A minibinder against a Sphingobacteriaceae nucleotidyltransferase-like protein

A methionine near the start of a beta strand marked the binding site on this nucleotidyltransferase-like protein from Sphingobacteriaceae. Around it lay a largely hydrophobic surface, offered to a binder of 63 residues. All structures and effects described here were computed, and none rests on a binding measurement.

Target sequence: MNTLTHLPQKKQEQLAEIVDIICNIADPAMVILFGSHTSDKWVEDEYEERGATYSYISDYDILVVLPEGDREKENEIASKIENKTLKYKNDVSPIVHSFNYVNKGTRNGTVLLS

Starting binder: QLFFSAEAIREFLKRILRPLLREARERGERRAEETVALAFYKEPSGNYKGLIFRIPVSELEEQ

Co-folded model of the target and the binder:
Amino acid sequence: MNTLTHLPQKKQEQLAEIVDIICNIADPAMVILFGSHTSDKWVEDEYEERGATYSYISDYDILVVLPEGDREKENEIASKIENKTLKYKNDVSPIVHSFNYVNKGTRNGTVLLS
Amino acid sequence: QLFFSAEAIREFLKRILRPLLREARERGERRAEETVALAFYKEPSGNYKGLIFRIPVSELEEQ
């Protein structure tokens, strides 16, 4: 199922590439897109002022969920993802959390998806 | 080994998104809008499955 059909095809391809990069770095349990790119509210503007080019471009807001890890591992993975995604015009600022964070709010520590 | 329920994912999203909403409000940047999340997870088959979560801002404000 392709849940990105609301986006231009170029963005669909870019996000697929970003997800592949994240999967190679982190082997995550889940990758979550949120923010402006989940709707049509994203912005990409460019303008010039006094010979300099300026741009305003919405980020890809991505949350990466690890099966296990601690804060040090989470930060390490976030840095690796940022480094591997610098080539994109849209900033990729991943938020990385483990299921330990989620399990603090549940009794049995295991998340079942149905 | 890990199993995800839609309810557990939704509660996880709320826990992660609350501080992000607070930080955005403190910076005076983008106002909180409807929060939508598209979750992609890897099934045992190796394929990704997508789920859509719609989380009203009111749920993020600690009811």

In the starting model, the binder's first strand paired with the target's backbone at V31 and L33, while its helix covered the target's M30, I32 and F34. Each round altered the working design, the best so far, and was compared with it.

Round 1 tried L20W+V36Q, which left predicted binding about the same. The binder's L20, in the helix, had rested on the target's F34 and I95, and its V36, in the first strand, had hydrogen-bonded to the target's T38. The larger side chains could not be placed reliably and were not kept.

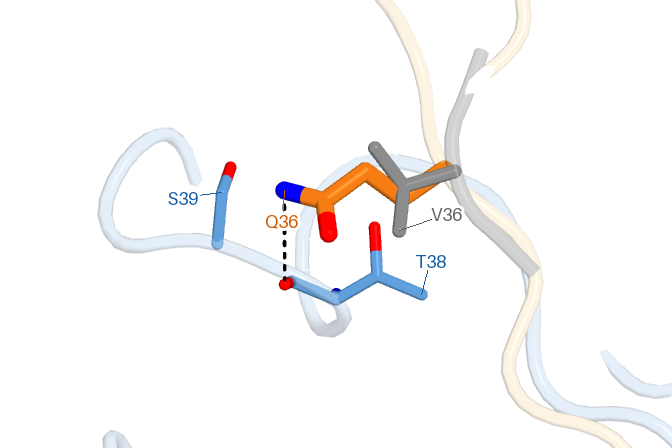
V36Q near the target's T38 and S39, with the old side chain gray, the new one orange and target residues blue. Only one of the repeated predictions is pictured each time, with dashes for its possible hydrogen bonds; only those that persist from model to model count as bonds in the text.

In round 2, A8L+L38F made no appreciable difference in silico and was dropped. The binder's helical A8 had lacked a lasting contact, whereas its strand residue L38 had lain against the target's L33 and T38. The variant's position remained uncertain.

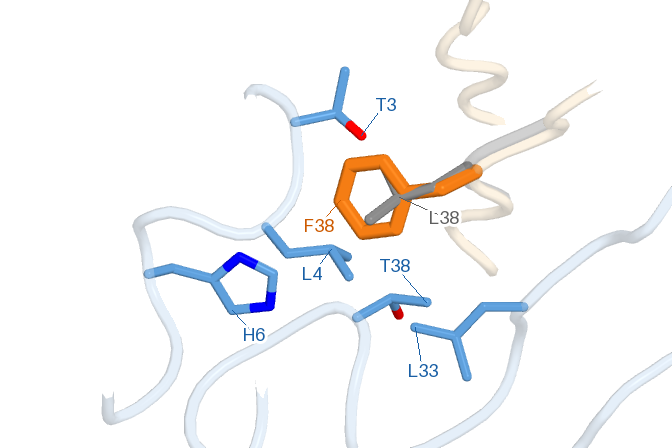
L38F with the target's T3, L4, H6, L33 and T38.

F4L+A8F, in round 3, was computed to be neutral and was set aside. The binder's F4, in the opening loop, had covered the target's M30, F99 and V111. Without a dependable model, the effects of removing one ring and adding another could not be read.

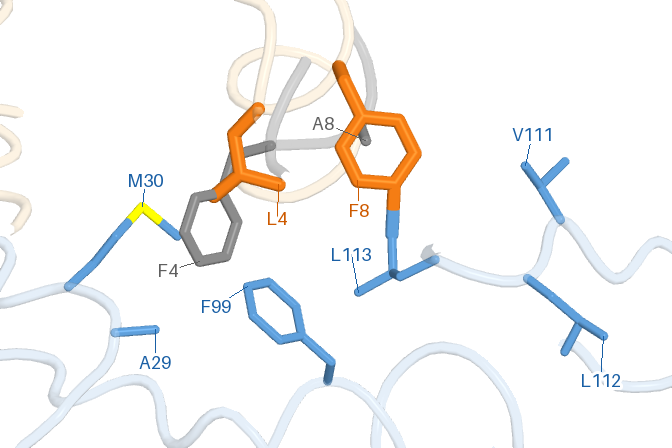
F4L+A8F with the target's M30, F99 and V111.

Round 4 introduced S5A+I16S, which was predicted to weaken binding. The binder's loop residue S5 had only grazed the target, but its helical I16 had packed against the target's L63, H97 and Y101. A small polar serine plausibly left that patch uncovered, although the pose was unresolved and neither change was isolated.

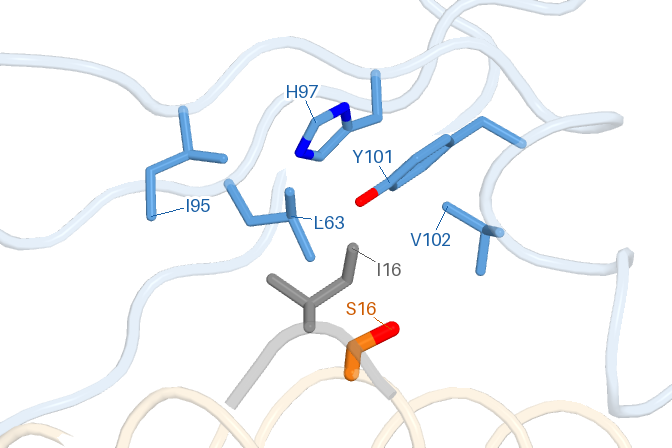
I16S with the target's L63, H97 and Y101.

With L38Y, in round 5, the binder was predicted to bind more tightly. Tyrosine preserved the backbone bond to the target's L33 and reached its T3 and L4, in place of T38. The binder shifted, its K42 bonding to the target's A29 backbone and its Y48 to that of P28. A broad ring with a polar tip may have suited this partly polar edge; phenylalanine, tested only alongside A8L, had shown no gain. L38Y entered the working design.

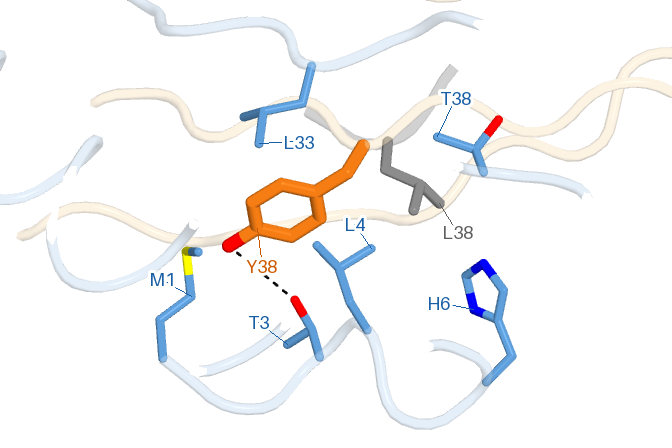
L38Y with the target's T3, L4, L33 and T38.

Round 6, F3W+R27Y, underperformed in silico. By then neither the binder's loop residue F3 nor its helical R27 held a persistent target contact. The variant had no trustworthy pose, and the loss went unexplained.

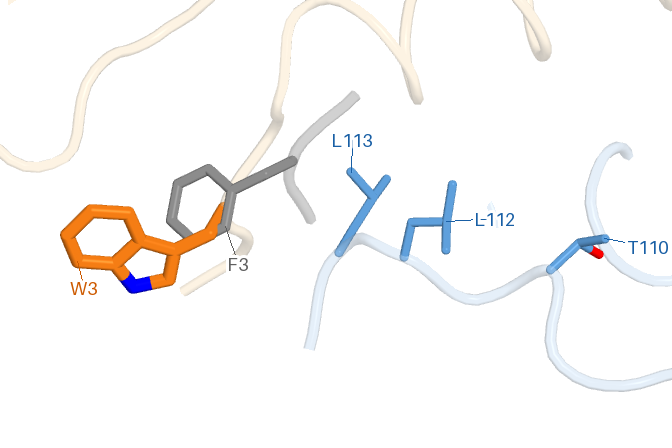
F3W with the target's T110, L112 and L113.

V36P, in round 7, was expected to reduce affinity. The binder's valine had met the target's T38 through both packing and a backbone hydrogen bond. Proline lacks an amide hydrogen and fits strands poorly, a likely cause, though no reliable model confirmed it.

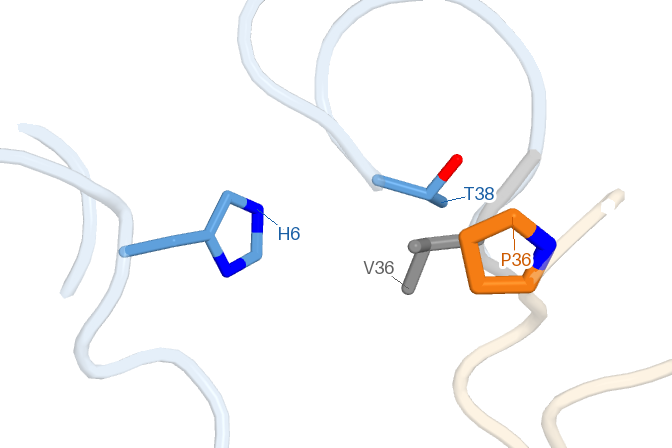
V36P with the target's H6 and T38.

Round 8 made the change I52L, which was predicted to strengthen binding greatly and was retained. Both isomers, in the binder's second strand, touched the target's T3. The pose moved and the binder's R15 came to rest on the target's T106, but the contacts hardly accounted for so large a gain.

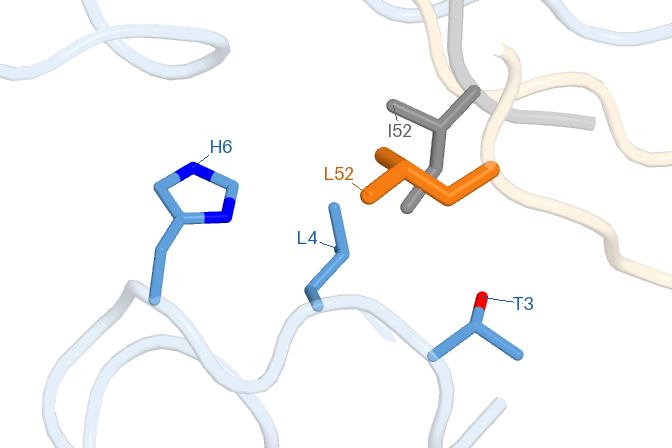
I52L with the target's T3, L4 and H6.

In round 9, R15N was computed to be unfavorable. The binder's helical arginine had hydrogen-bonded to the target's N103 and leaned on T106. Asparagine kept only the packing, presumably being too short for the bond.

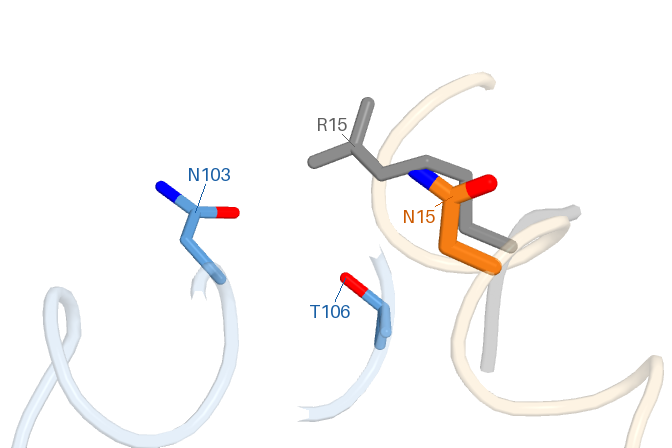
R15N with the target's N103 and T106.

The L13I variant of round 10 was predicted to bind more weakly. Either side chain reached from the helix to the target's I32, but the binder shifted, and its Y48 lost a hydrogen bond to the target's D27. Isoleucine branches close to the backbone and may have seated the helix differently.

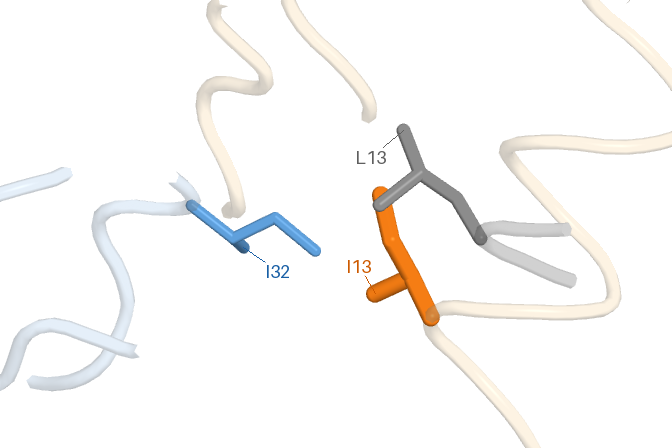
L13I with the target's I32.

A37L, in round 11, outperformed the working design in silico and replaced it. In the binder's first strand, alanine had scarcely reached the target's I32, whereas leucine packed against it, probably filling spare hydrophobic space. The binder's I16 also gained the target's V102 and L113, although its K42 lost the backbone bond to A29.

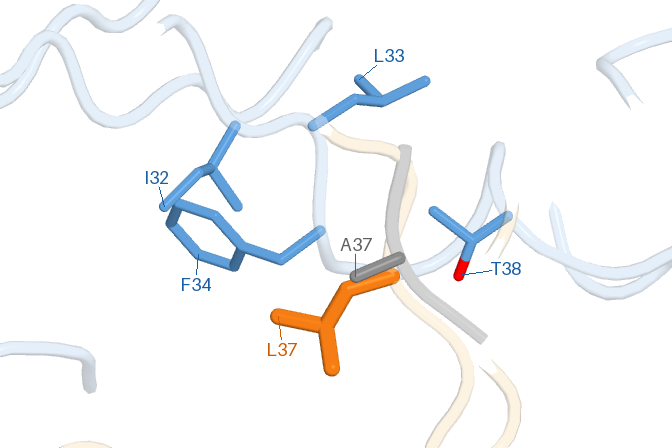
A37L with the target's I32, L33, F34 and T38.

Round 12 combined L20R+F40P, which was expected to reduce affinity sharply. The binder's L20 had by then lain on the target's V111 and L113, and its F40 had paired with the target's V31 backbone. A charge on a nonpolar patch and a proline in the paired strand were both plausible causes, and no credible pose emerged.

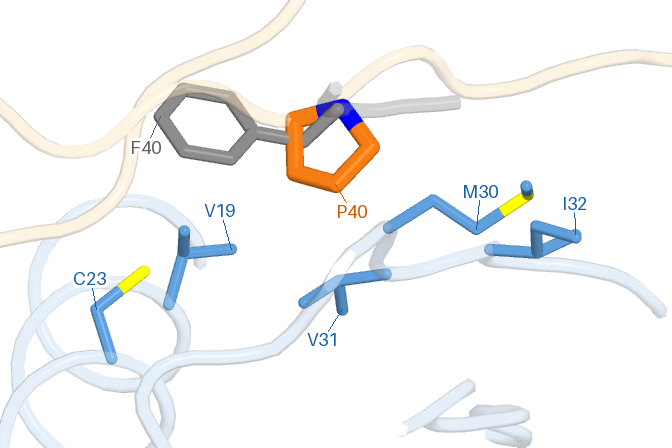
F40P, laid onto the earlier design's pose, with the target's V19, C23 and V31.

In round 13, A32D+F40V was computed to be favorable, and both changes were kept. The binder's loop residue A32 had made no regular contact, but aspartate formed a salt bridge with the target's K41. Valine, well suited to strands, gave up the target's C23 while keeping V19 and the V31 backbone bond. The ring thus seemed dispensable, although the gain could not be assigned to either change.

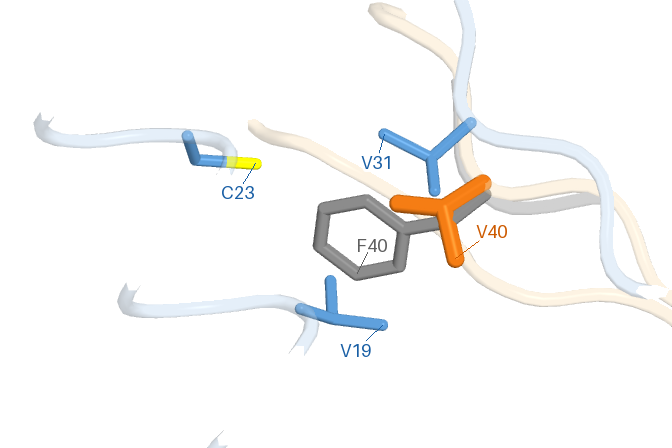
F40V with the target's V19, C23 and V31.

I16F+L52R, in round 14, was predicted to weaken binding severely. At binder position 16, phenylalanine left the target's V102 and L113 for F34, L63, I95 and H97. Arginine lost the packing and backbone bond that the binder's L52 had by then made with the target's N2. The binder shifted, and its F4 and F12 came off the target's M30, suggesting that the ring's new contacts came at the expense of the overall fit.

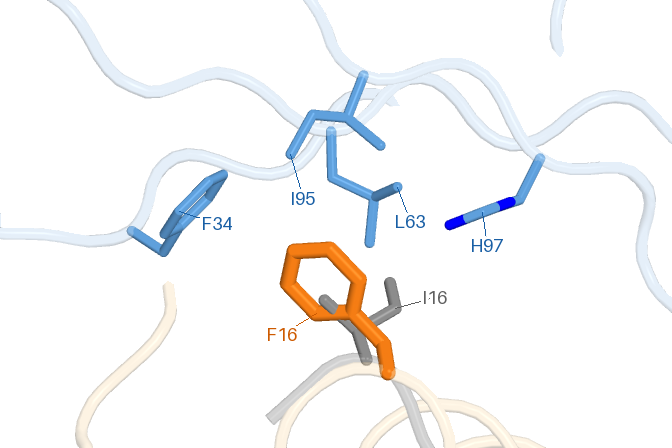
I16F, with the old binder laid onto the new pose, among the target's F34, L63, I95 and H97.

Round 15 tested R15L+Y48R, which left expected affinity essentially unchanged and was not adopted. Leucine kept the target's T106 but could not hydrogen-bond to N103. In the binder's second strand, arginine replaced tyrosine's hydrogen bond to the target's D27 with a salt bridge, perhaps offsetting that loss.

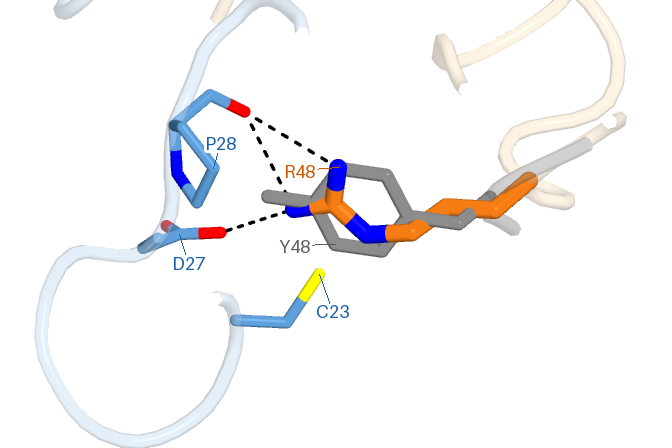
Y48R with the target's C23, D27 and P28.

For round 16, A8S+I9A was expected to enhance affinity and was carried forward. In the binder's helix, serine made no lasting contact, and alanine only brushed the target's M30, where isoleucine had packed. The binder's A39 and Y41 now met that methionine, and its K42 regained the target's A29 backbone. Less bulk may have let the strand settle, though the changes were not separated.

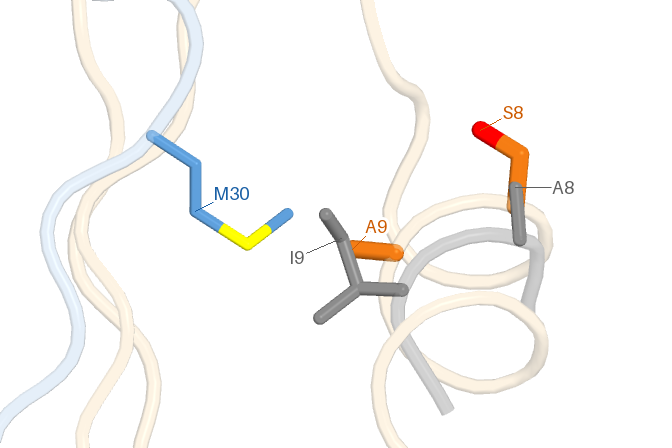
A8S+I9A with the target's M30.

Y41L+L51A, in round 17, underperformed in silico. In the binder's first strand, leucine still touched the target's M30, as tyrosine had; in the second, alanine grazed the target's T3, where leucine had made no stable contact. These small differences did not explain the loss.

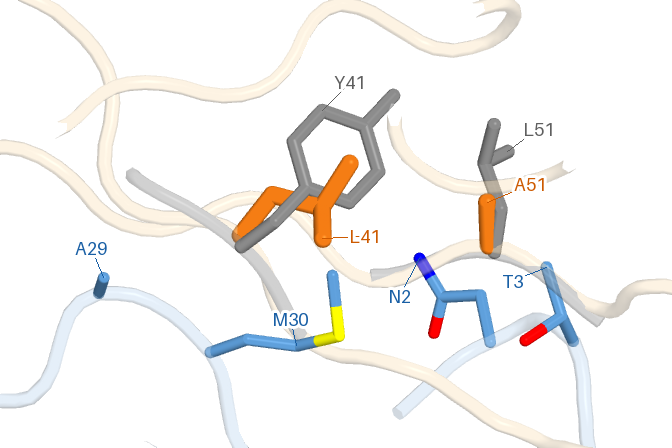
Y41L+L51A with the target's N2, T3, A29 and M30.

The best design overall came from round 16 and carried A8S+I9A+A32D+A37L+L38Y+F40V+I52L. It was predicted to bind far more tightly than the starting binder, with a confidently modelled interface.

Final binder: QLFFSAESAREFLKRILRPLLREARERGERRDEETVLYAVYKEPSGNYKGLLFRIPVSELEEQ

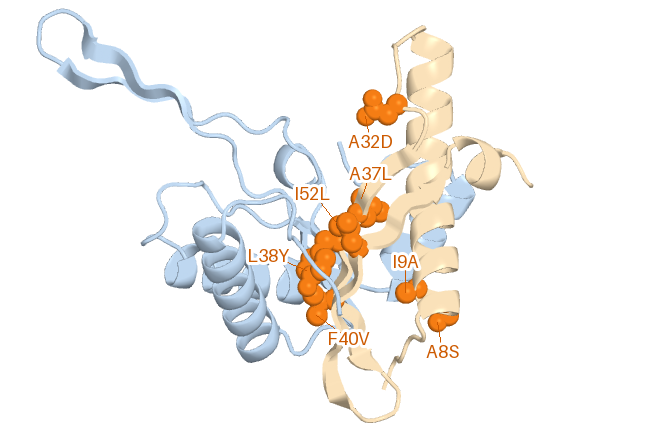
The final complex, with the target pale blue, the binder pale orange and side chains that differ from the start as orange spheres.

The predictions favored a binder strand paired with the target's A29, V31 and L33, bearing leucine at position 37 against the target's I32 and F34, tyrosine at 38 toward its T3 and L4, and a hydrophobic residue at 40, where valine sufficed. The target's M30 was best surrounded by the binder's F4, F12, A39 and Y41, with a small residue at 9. Leucine was preferred to isoleucine at binder positions 13 and 52, and aliphatic side chains at 16 and 20 covered the target's V102, L113 and V111.

At the rim, the favored design matched the binder's D32 to the target's K41, its R15 to N103, and its K42 and Y48 to D27. The predictions argued against proline in the pairing strand and asparagine at binder position 15. Less certainly, since these came in paired changes, they disfavored serine or phenylalanine at 16 and arginine at 20 or 52.